Researcher: What are we starting from, and how does it sit?
Target, a UPF0033 domain-containing protein from Aquificota: MGRVIRLDVRDMEPPQPLVEISRRLGELEEGDRLEVLGSRPFVNLIPRLEELGFKYSIEEVEEGYLLTVER
Starting design, a nanobody: QVQLVESGGGLVQTGGSLRLSCAASGRVDGIIQVGWFRQAPGKEREFVSSINLEDDEPFYANSVKGRFTISRDNAKNTVYLQMNSLKAEDTAVYYCAALEIPLDDEDEDSLGLYWGQGTQVTVSS

Backbone model:
């Protein structure tokens, strides 16, 4: 059973959200899950997640957007 | 804007070792992560190892922990993958990948991803 890594980037100024997300993507092992809460729908990140072979979902929630990433 | 060149692949017997190199050139100052992936015939590309360039923190897939070591040489903009105790299941084309955040880019959500051309590693009995 892997870890769940939770990251809130809503109060970060660009490019810091991408810096933190990218750092956590590098840390993901098989079975881990990354959950990112952000203010925007992460549209520019999606092609990179696909190229890197990650599974992901994006859900609009009351607090913003929730990105879930798995290896 | 970023070019990656892998080298060091080859044919080796089970139990042997190889060291792969990934040399980066171009706009390298914005690279924040470098990783190794591999793809065996008929299989999907899989994560092998990565290193965070801010603090040199390494990460490994479970299948290679204890056998592979990722490291880098800042002076040469080069990342290495030392592969020890090689097994037949390690046979694959190995690709270097780099994640870039352009430091002078006006785009708020710009993330670059660059791949090398790959280097073949073949492990035989």
């Amino acid at each position: 059973m892997g870890r769940v890594i939770r990251l809130d980037v809503r109060d970060m100024e660009p490019p810091q959200p991408l810096v933190e997300i990218s750092r956590r993507l590098g840390e993901l092992e098989e079975g881990d899950r990354l959950e990112v809460l952000g203010s925007r729908p992460f549209v520019n990140l999606i092609p990179r997640l696909e190229e890197l072979g990650f599974k992901y979902s994006i859900e609009e929630v009351e607090e913003g957007y929730l990105l879930t990433v798995e290896r | 804007q970023v070019q990656l060149v892998e080298s060091g692949g080859g044919l080796v017997q089970t139990g042997g070792s190889l060291r792969l190199s990934c040399a980066a050139s171009g706009r390298v100052d914005g690279i924040i992560q470098v990783g190794w992936f591999r793809q065996a015939p008929g299989k999907e590309r899989e994560f092998v190892s990565s290193i965070n360039l801010e603090d040199d923190e390494p990460f490994y897939a479970n299948s290679v922990k204890g056998r592979f070591t990722i490291s880098r040489d800042n002076a040469k903009n080069t990342v290495y993958l030392q592969m020890n105790s090689l097994k037949a299941e390690d046979t694959a084309v190995y690709y270097c990948a780099a994640l870039e955040i352009p430091l002078d880019d006006e785009d708020e959500d710009s993330l670059g991803l660059y791949w090398g051309q790959g280097t073949q590693v073949t492990v035989s009995s």

Modeller: Residues are numbered sequentially along each chain, not by an antibody scheme. All the structures and binding outcomes here are computed from predicted interfaces; none has been measured. In the model, the nanobody covers two target helices and nearby loops. In CDR2, the acidic E54, D55 and E57 form salt bridges with target R23, though E57 also lies close to target E27, a like charge. S50 hydrogen-bonds to the backbone of target G26, and F59 packs against target G26 and E27. In CDR3, I101 rests on target P15, L18 and V19, while D109 pairs with target R40. L99 and L113 join framework F37 and W115 against target L52. L111 packs on target R48 and also bonds to it through its own backbone.

Researcher: Take a first variant with three swaps, E54D in CDR2 plus D109E and L113V in CDR3. How does it compare?

Modeller: It scores level with the starting design, which stays the working design. D54 keeps the salt bridge with target R23, and V113 still packs on target R48, E51 and L52. E109 has only light contact with target L18, R40 and N44, where D109 had a salt bridge with R40. The retained contacts may offset that loss.

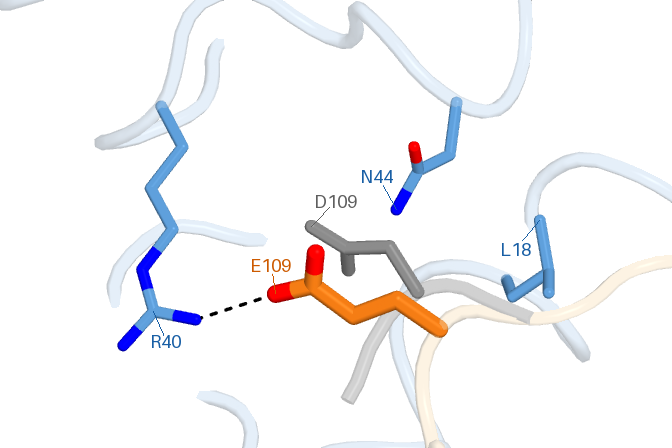
Close-up of the D109E swap, with the old side chain in gray, the new one in orange and target residues L18, R40 and N44 in blue. Only one of the repeated predictions is pictured each time, with dashes for its possible hydrogen bonds; some don't hold up in repeat predictions, and the text doesn't count them.

Researcher: What about Q33T in CDR1 with I101W and G112Y in CDR3?

Modeller: This variant scores far below the working design, which is kept. Q33 had light contact with target S22, R23 and G26, and G112 with target R48, while I101 packed on target P15, L18 and V19. The model finds no reliable placement for the variant, so its new contacts can't be read. Tryptophan is much bulkier than isoleucine and may not fit at 101, but the three swaps aren't separated.

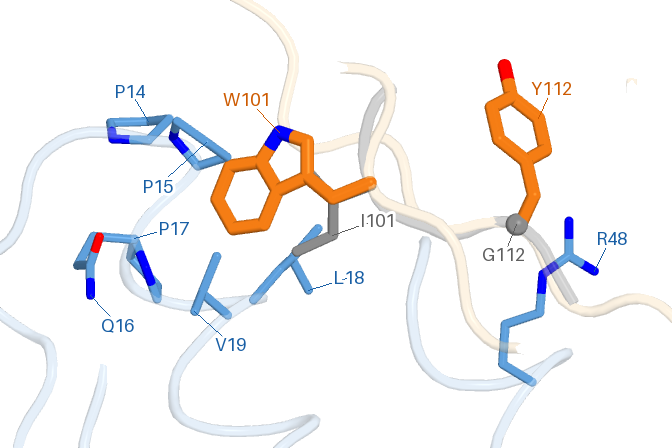
The I101W and G112Y swaps laid onto the earlier design's pose, near target P14, P15, L18, V19 and R48.

Researcher: And N52K in CDR2, with L99N and E108D in CDR3?

Modeller: The modelled interface deteriorates sharply, and the working design stands. N52 lightly touched target R23, L99 packed on target L52, and E108 packed on target P14. No dependable pose comes back. One likely problem is N52K, which brings a positive charge towards the positive R23, though the blame can't be assigned to one swap.

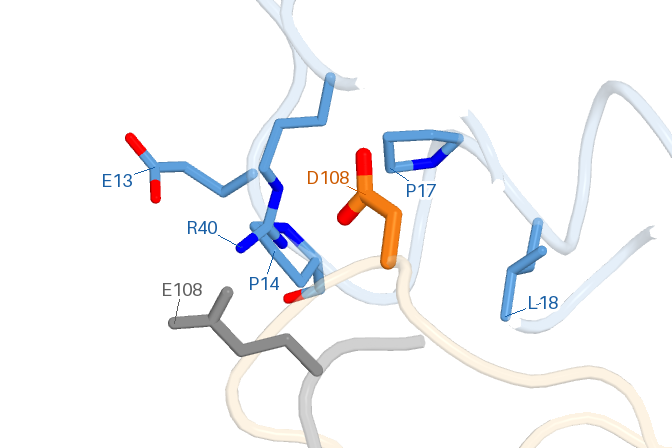
The E108D swap laid onto the earlier design's pose, near target E13, P14, P17, L18 and R40.

Researcher: Next, E54D again, with I101V and L113V in CDR3?

Modeller: This one is predicted to bind more tightly, and it becomes the working design. D54 holds the salt bridge with target R23, V101 still packs on target P15, L18 and V19, and V113 keeps its contacts with target R48, E51 and L52. D109, unchanged, now packs on target F42 and hydrogen-bonds to the backbones of target V43 and N44. E54D and L113V brought no gain beside D109E, so I101V may matter here, but no variant isolates it.

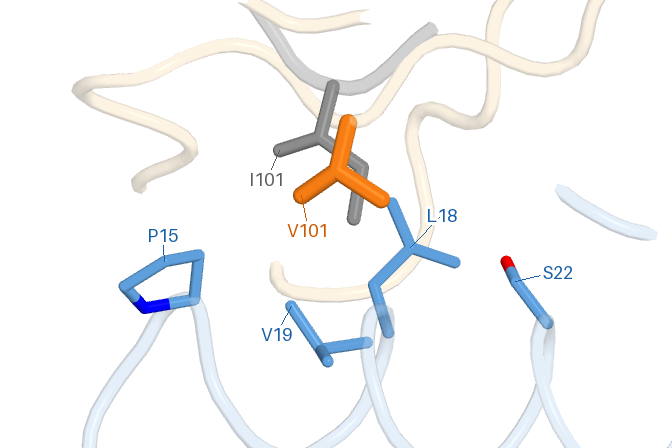
Close-up of the I101V swap with target P15, L18, V19 and S22.

Researcher: On that new working design, what does Q33N in CDR1 do alone?

Modeller: It scores above the working design and replaces it. Q33 hydrogen-bonded to the backbone of target S22, whereas N33 only brushes target G26. The gains are in CDR2 and just beyond: N52 hydrogen-bonds to target E27, F59 packs on target E29, and the backbone of Y60 bonds to E29. The shorter side chain may help indirectly, by letting those neighbours settle closer.

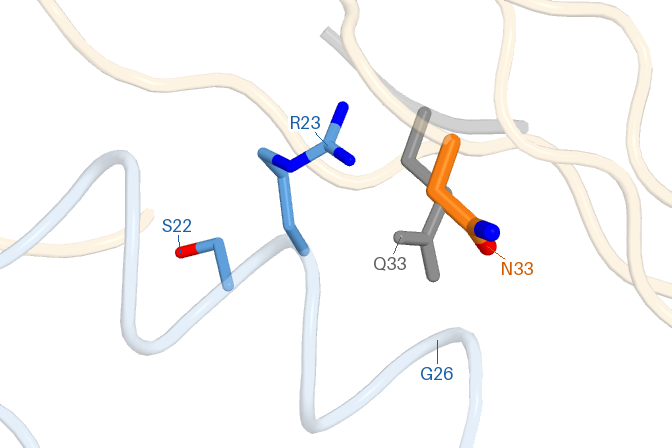
Close-up of the Q33N swap with target S22, R23 and G26.

Researcher: Now three CDR3 swaps together, D109R, S110G and L111R?

Modeller: The variant is predicted to bind far more weakly, so nothing is carried forward. D109 and S110 had light contact with target L18 and N44. L111 packed on target L18, L45 and R48, with a backbone hydrogen bond to R48. The variant's placement is too uncertain to interpret. L111R would set a positive charge beside the positive R48, a plausible fault, though not an isolated one.

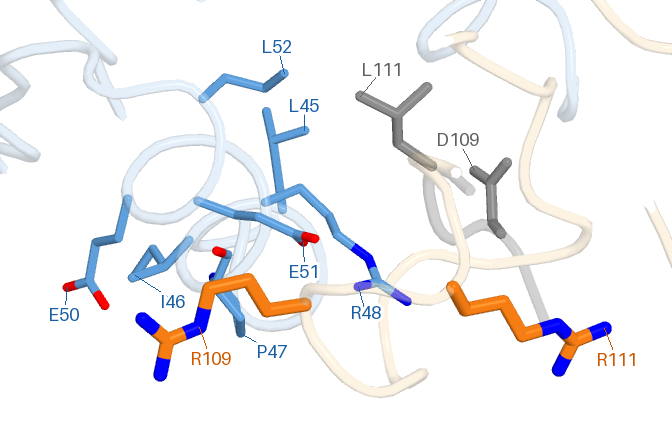
The D109R and L111R swaps laid onto the earlier design's pose, near target L45, P47, R48, E51 and L52.

Researcher: What if S110E is the only swap?

Modeller: The model sees no real difference, and the working design is unchanged. S110 lightly touched target L18 and N44; E110 forms a salt bridge with target R48, and E108 gains one with target R40. Charged groups must give up water to pair, which may cancel the benefit.

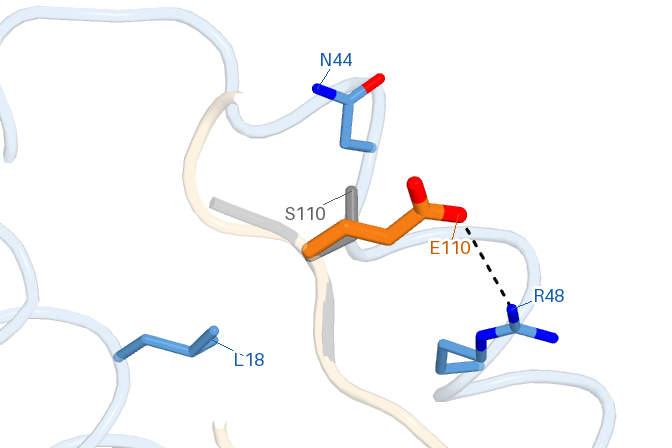
Close-up of the S110E swap with target L18, N44 and R48.

Researcher: Then D55N and F59M in CDR2, with D109G in CDR3?

Modeller: These swaps are predicted to destabilize the complex badly, and the working design remains. M59 still packs on target E27 and E29, and G109 keeps light contact with target L18 and N44. N55, however, loses the touch D55 had on target R23. The whole pose shifts, costing S50's bond to the backbone of target G26, N52's bond to target E27 and Y60's backbone bond to target E29. D55N removes a negative charge near R23, which may contribute.

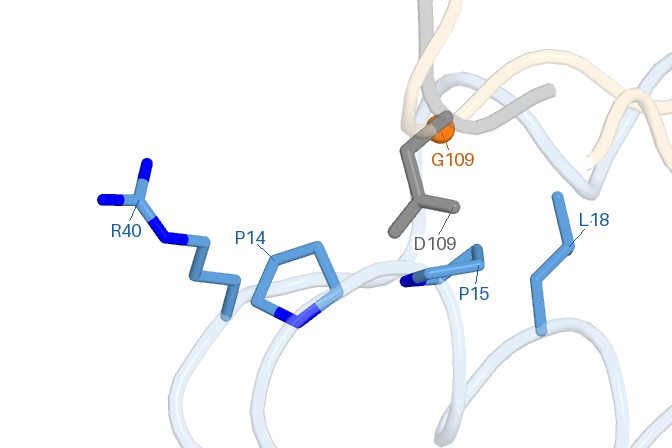
Close-up of the D109G swap with target P14, P15, L18 and R40.

Researcher: Back to position 101 in CDR3, with V101M alone?

Modeller: It is much less likely to bind, by the model, so V101 stays. M101 packs on target L18 and V19 just as V101 did, and E108 even gains packing on target P14 and a salt bridge with target R40. The contacts don't explain the drop.

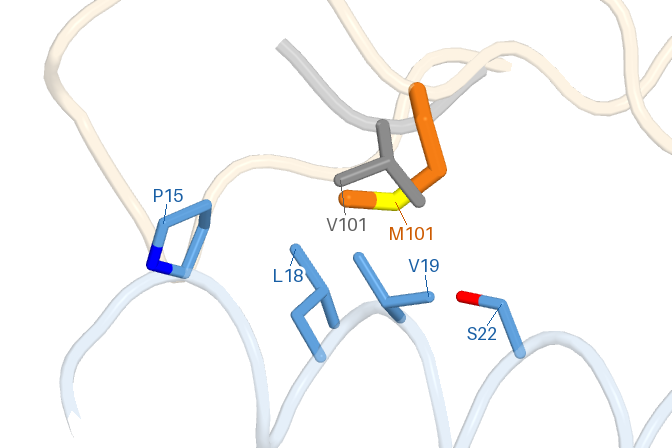
Close-up of the V101M swap with target P15, L18, V19 and S22.

Researcher: How about N52Q and D54W in CDR2 with P102W in CDR3?

Modeller: The score falls far below that of the working design, which is retained. Q52 only grazes target R23 and E27, where N52 hydrogen-bonded to E27. W54 packs on R23 but can't replace D54's salt bridge, and W102 makes only light contact with target P15, as P102 did with P15 and L18. L103 gains packing on target P14 and P15, and E108 a salt bridge with target R40. Against that, S50's bond to target G26 and the contacts of F59 and Y60 with target E29 disappear. Losing the negative charge at 54 is a reasonable suspect, not a proven one.

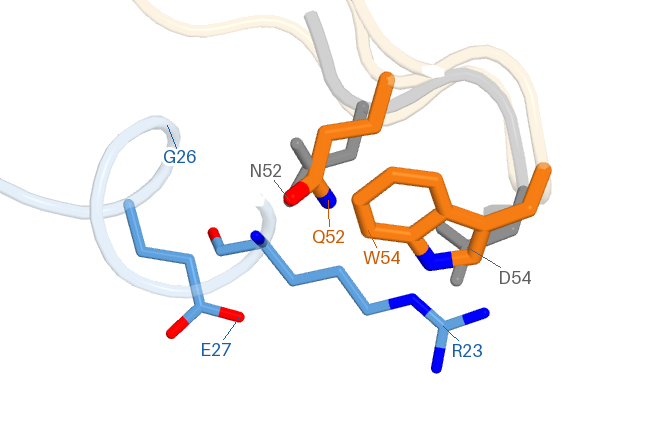
Close-up of the N52Q and D54W swaps with target R23, G26 and E27.

Researcher: Consider D109E, S110E and V113L together in CDR3.

Modeller: Predicted binding is essentially unchanged, and the working design holds. D109 had light contact with target L18 and N44; E109 makes a salt bridge with target R40 and a hydrogen bond to N44. E110 touches L18 only lightly, and L113 packs on target R48, E51 and L52 as V113 did. V101 gains packing on target P15, but L111 loses its packing on L18, so gains and losses may balance.

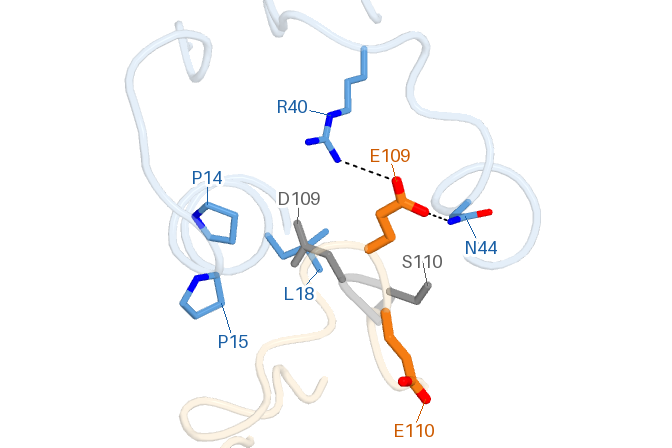
Close-up of the D109E and S110E swaps with target P14, P15, L18, R40 and N44.

Researcher: And D54K with F59D in CDR2, plus S110Q in CDR3?

Modeller: The predicted interface collapses in score, and none of these swaps is kept. D54 had a salt bridge with target R23, F59 packed on target E27 and E29, and S110 lightly touched target L18 and N44. No trustworthy arrangement emerges for the variant. D54K and F59D would both bring like charges together, a likely cause, though the trio isn't split up.

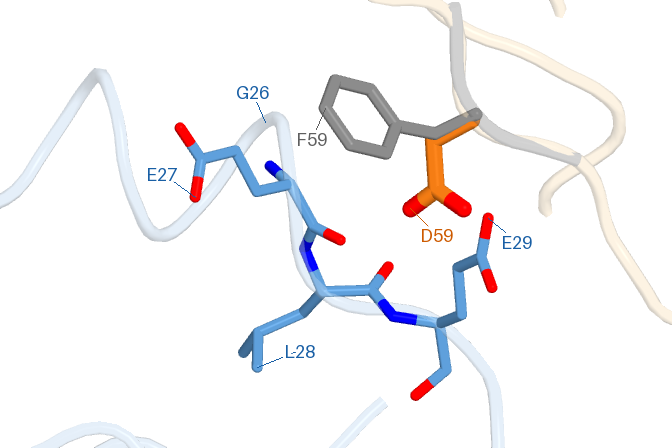
The F59D swap laid onto the earlier design's pose, near target G26, E27, L28 and E29.

Researcher: What does V101G do as a single swap?

Modeller: It is predicted to weaken binding greatly, leaving the working design in place. V101 packed on target L18 and V19, but with glycine the model can no longer place the binder reliably. Only one residue changes, so the drop belongs to it. Glycine has no side chain to fill that greasy contact, which probably explains the loss.

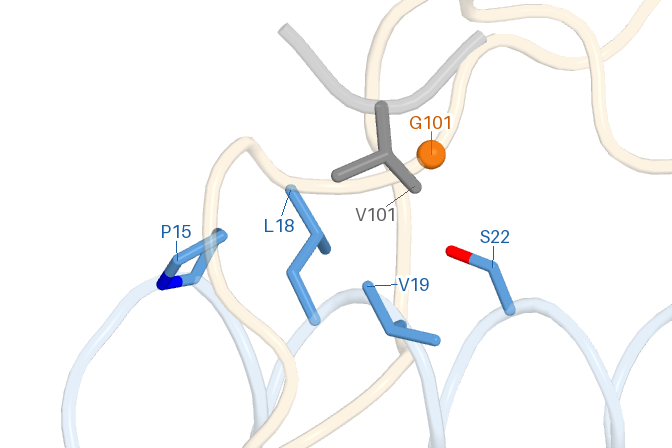
The V101G swap laid onto the earlier design's pose, near target P15, L18, V19 and S22.

Researcher: And S50D alone in CDR2?

Modeller: It too scores far below the working design, which continues. S50 hydrogen-bonded to the backbone of target G26; with D50 there is no pose firm enough to show what replaces that bond. The swap is isolated, so the loss is its own. Aspartate is larger and negatively charged, and target E27 is next to G26 in the chain, so crowding or repulsion is plausible.

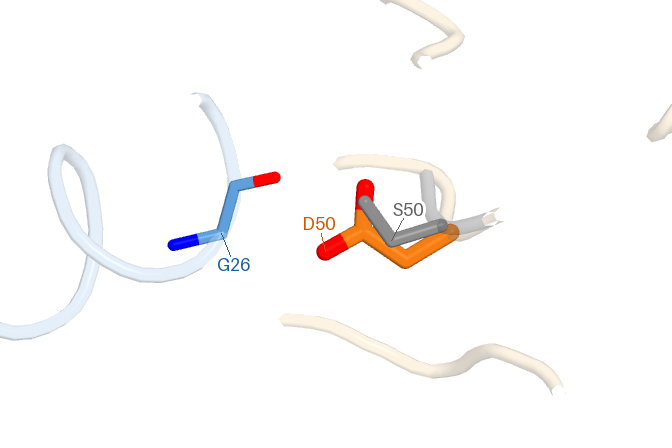
The S50D swap laid onto the earlier design's pose, near target G26.

Researcher: Now E106D, D109E and L111Y, all in CDR3?

Modeller: The model expects much weaker binding, and the working design doesn't move. E106 lightly touched target P14, D109 did the same with target L18 and N44, and L111 packed on target L18, L45 and R48 while its backbone bonded to R48. The new placement can't be trusted. D109E was tolerated in two earlier combinations, so the bulkier L111Y is a stronger suspect, without being isolated.

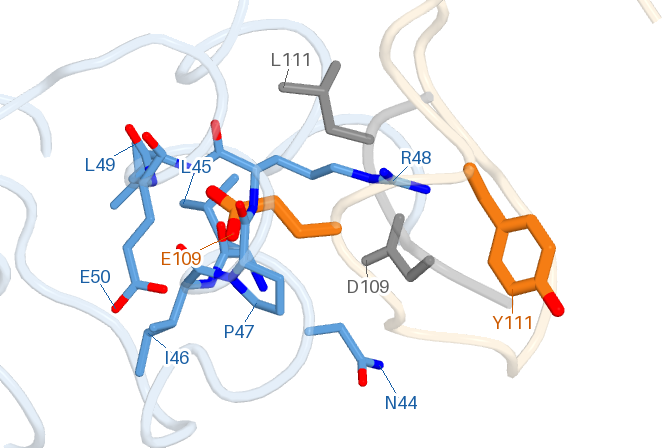
The L111Y and D109E swaps laid onto the earlier design's pose, near target N44, L45, R48 and L49.

Researcher: What of D54F and F59L in CDR2 with L111D in CDR3?

Modeller: Again the modelled interface deteriorates by a wide margin, so the working design is kept. D54's salt bridge with target R23, F59's packing on target E27 and E29, and L111's packing on target L18, L45 and R48 are all put at risk, and the model offers no convincing pose. L111D would place a charge against the greasy L18 and L45, which may hurt, but the other swaps could too.

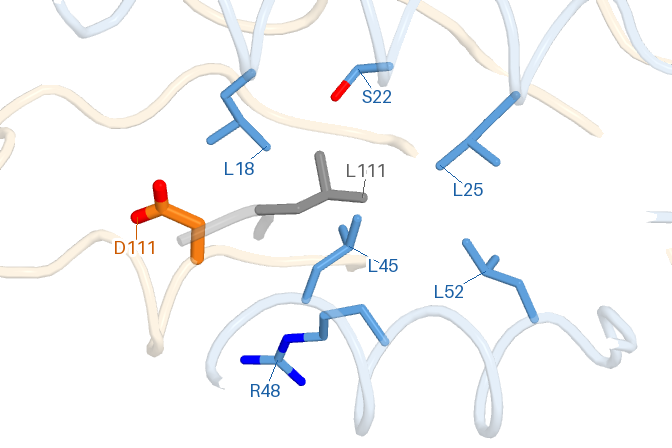
The L111D swap laid onto the earlier design's pose, near target L18, L25, L45, R48 and L52.

Researcher: Try E57S in CDR2 with D109E and S110E in CDR3.

Modeller: This variant is more likely to bind, by the model, and becomes the working design. E57 sat near the like charge of target E27; S57 has no lasting target contact. E109 hydrogen-bonds to target N44, E110 lightly touches target L18, N44 and R48, and N52 gains a bond to the backbone of target R23. Relief of repulsion at 57 is a fair inference. D109E and S110E gave no gain alongside V113L, which hints at E57S but doesn't isolate it.

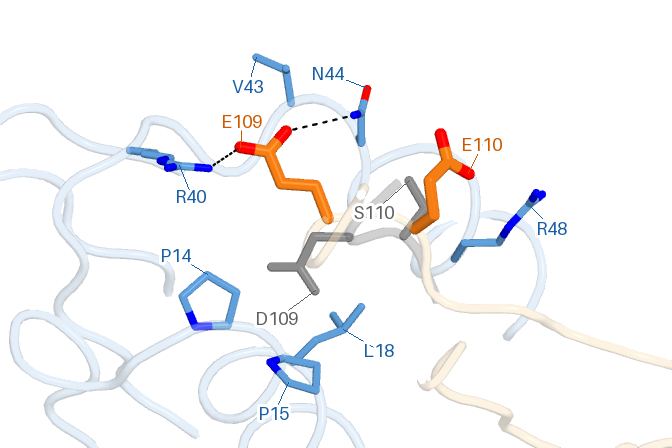
Close-up of the D109E and S110E swaps with target P14, P15, L18, R40, N44 and R48.

Researcher: On top of that, I31G in CDR1, L53G in CDR2 and V113L in CDR3?

Modeller: The variant is predicted to be far weaker, and the working design stays as it was. I31 and L53 had no steady target contact, while V113 packed on target R48, E51 and L52. The variant's pose is unreliable. V113L was tolerated earlier, so suspicion falls on the glycines, which may loosen their loops.

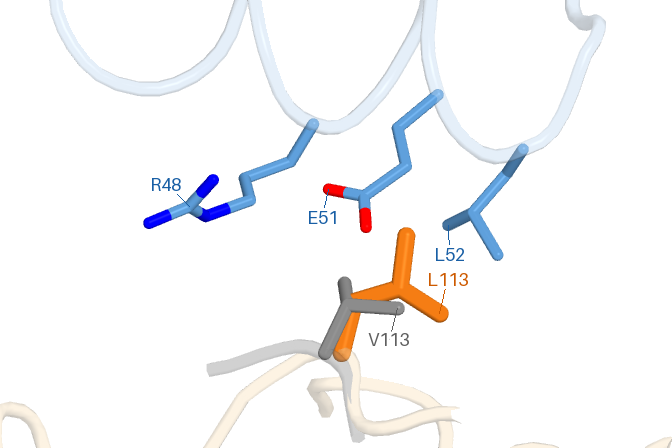
The V113L swap laid onto the earlier design's pose, near target R48, E51 and L52.

Researcher: So which design finishes best, and how far has it come?

Modeller: The best is the variant with E57S, D109E and S110E, built on the earlier gains. It scores far above the starting design, from which it differs by Q33N, E54D, E57S, I101V, D109E, S110E and L113V.
Final design: QVQLVESGGGLVQTGGSLRLSCAASGRVDGIINVGWFRQAPGKEREFVSSINLDDDSPFYANSVKGRFTISRDNAKNTVYLQMNSLKAEDTAVYYCAALEVPLDDEDEEELGVYWGQGTQVTVSS

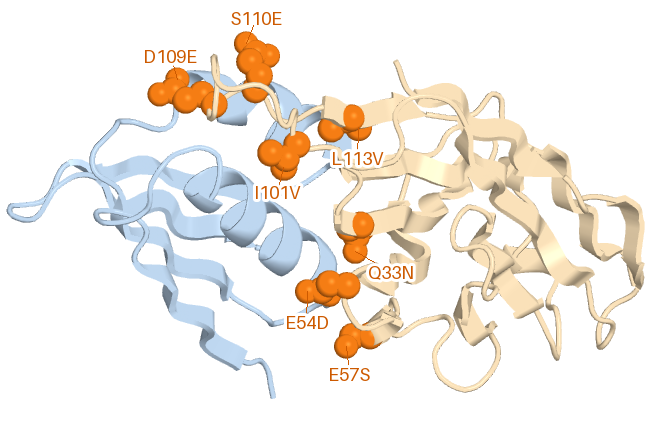
The whole final complex, with the target in pale blue, the binder in pale orange and the side chains that differ from the start as orange spheres.

Researcher: What does this target want from a binder?

Modeller: The predictions favor negative charge facing target R23, from D54 and D55. Either acid works at 54, while lysine, tryptophan and phenylalanine appear only in variants that fall, always with other swaps. Position 50 favors a small polar side chain that can reach the backbone of target G26; aspartate alone is heavily penalized.

Position 101 favors valine against target L18 and V19. Isoleucine serves in the starting design, but methionine and glycine each fail alone, and tryptophan fails in company. Near target L52, greasy side chains suit 99 and 113, where valine and leucine both seem acceptable at 113. L111 belongs against target L45 and R48: arginine, tyrosine and aspartate all coincide with large losses, though never alone.

F59 looks worth keeping beside target E27 and E29, with K65 pairing with E29. Asparagine is favored at 33, and either acid is tolerated at 109. What to avoid is positive charge facing target R23 or R48, extra negative charge near target E27, and glycine at 101. Glycines at 31 and 53 also look risky, with less certainty.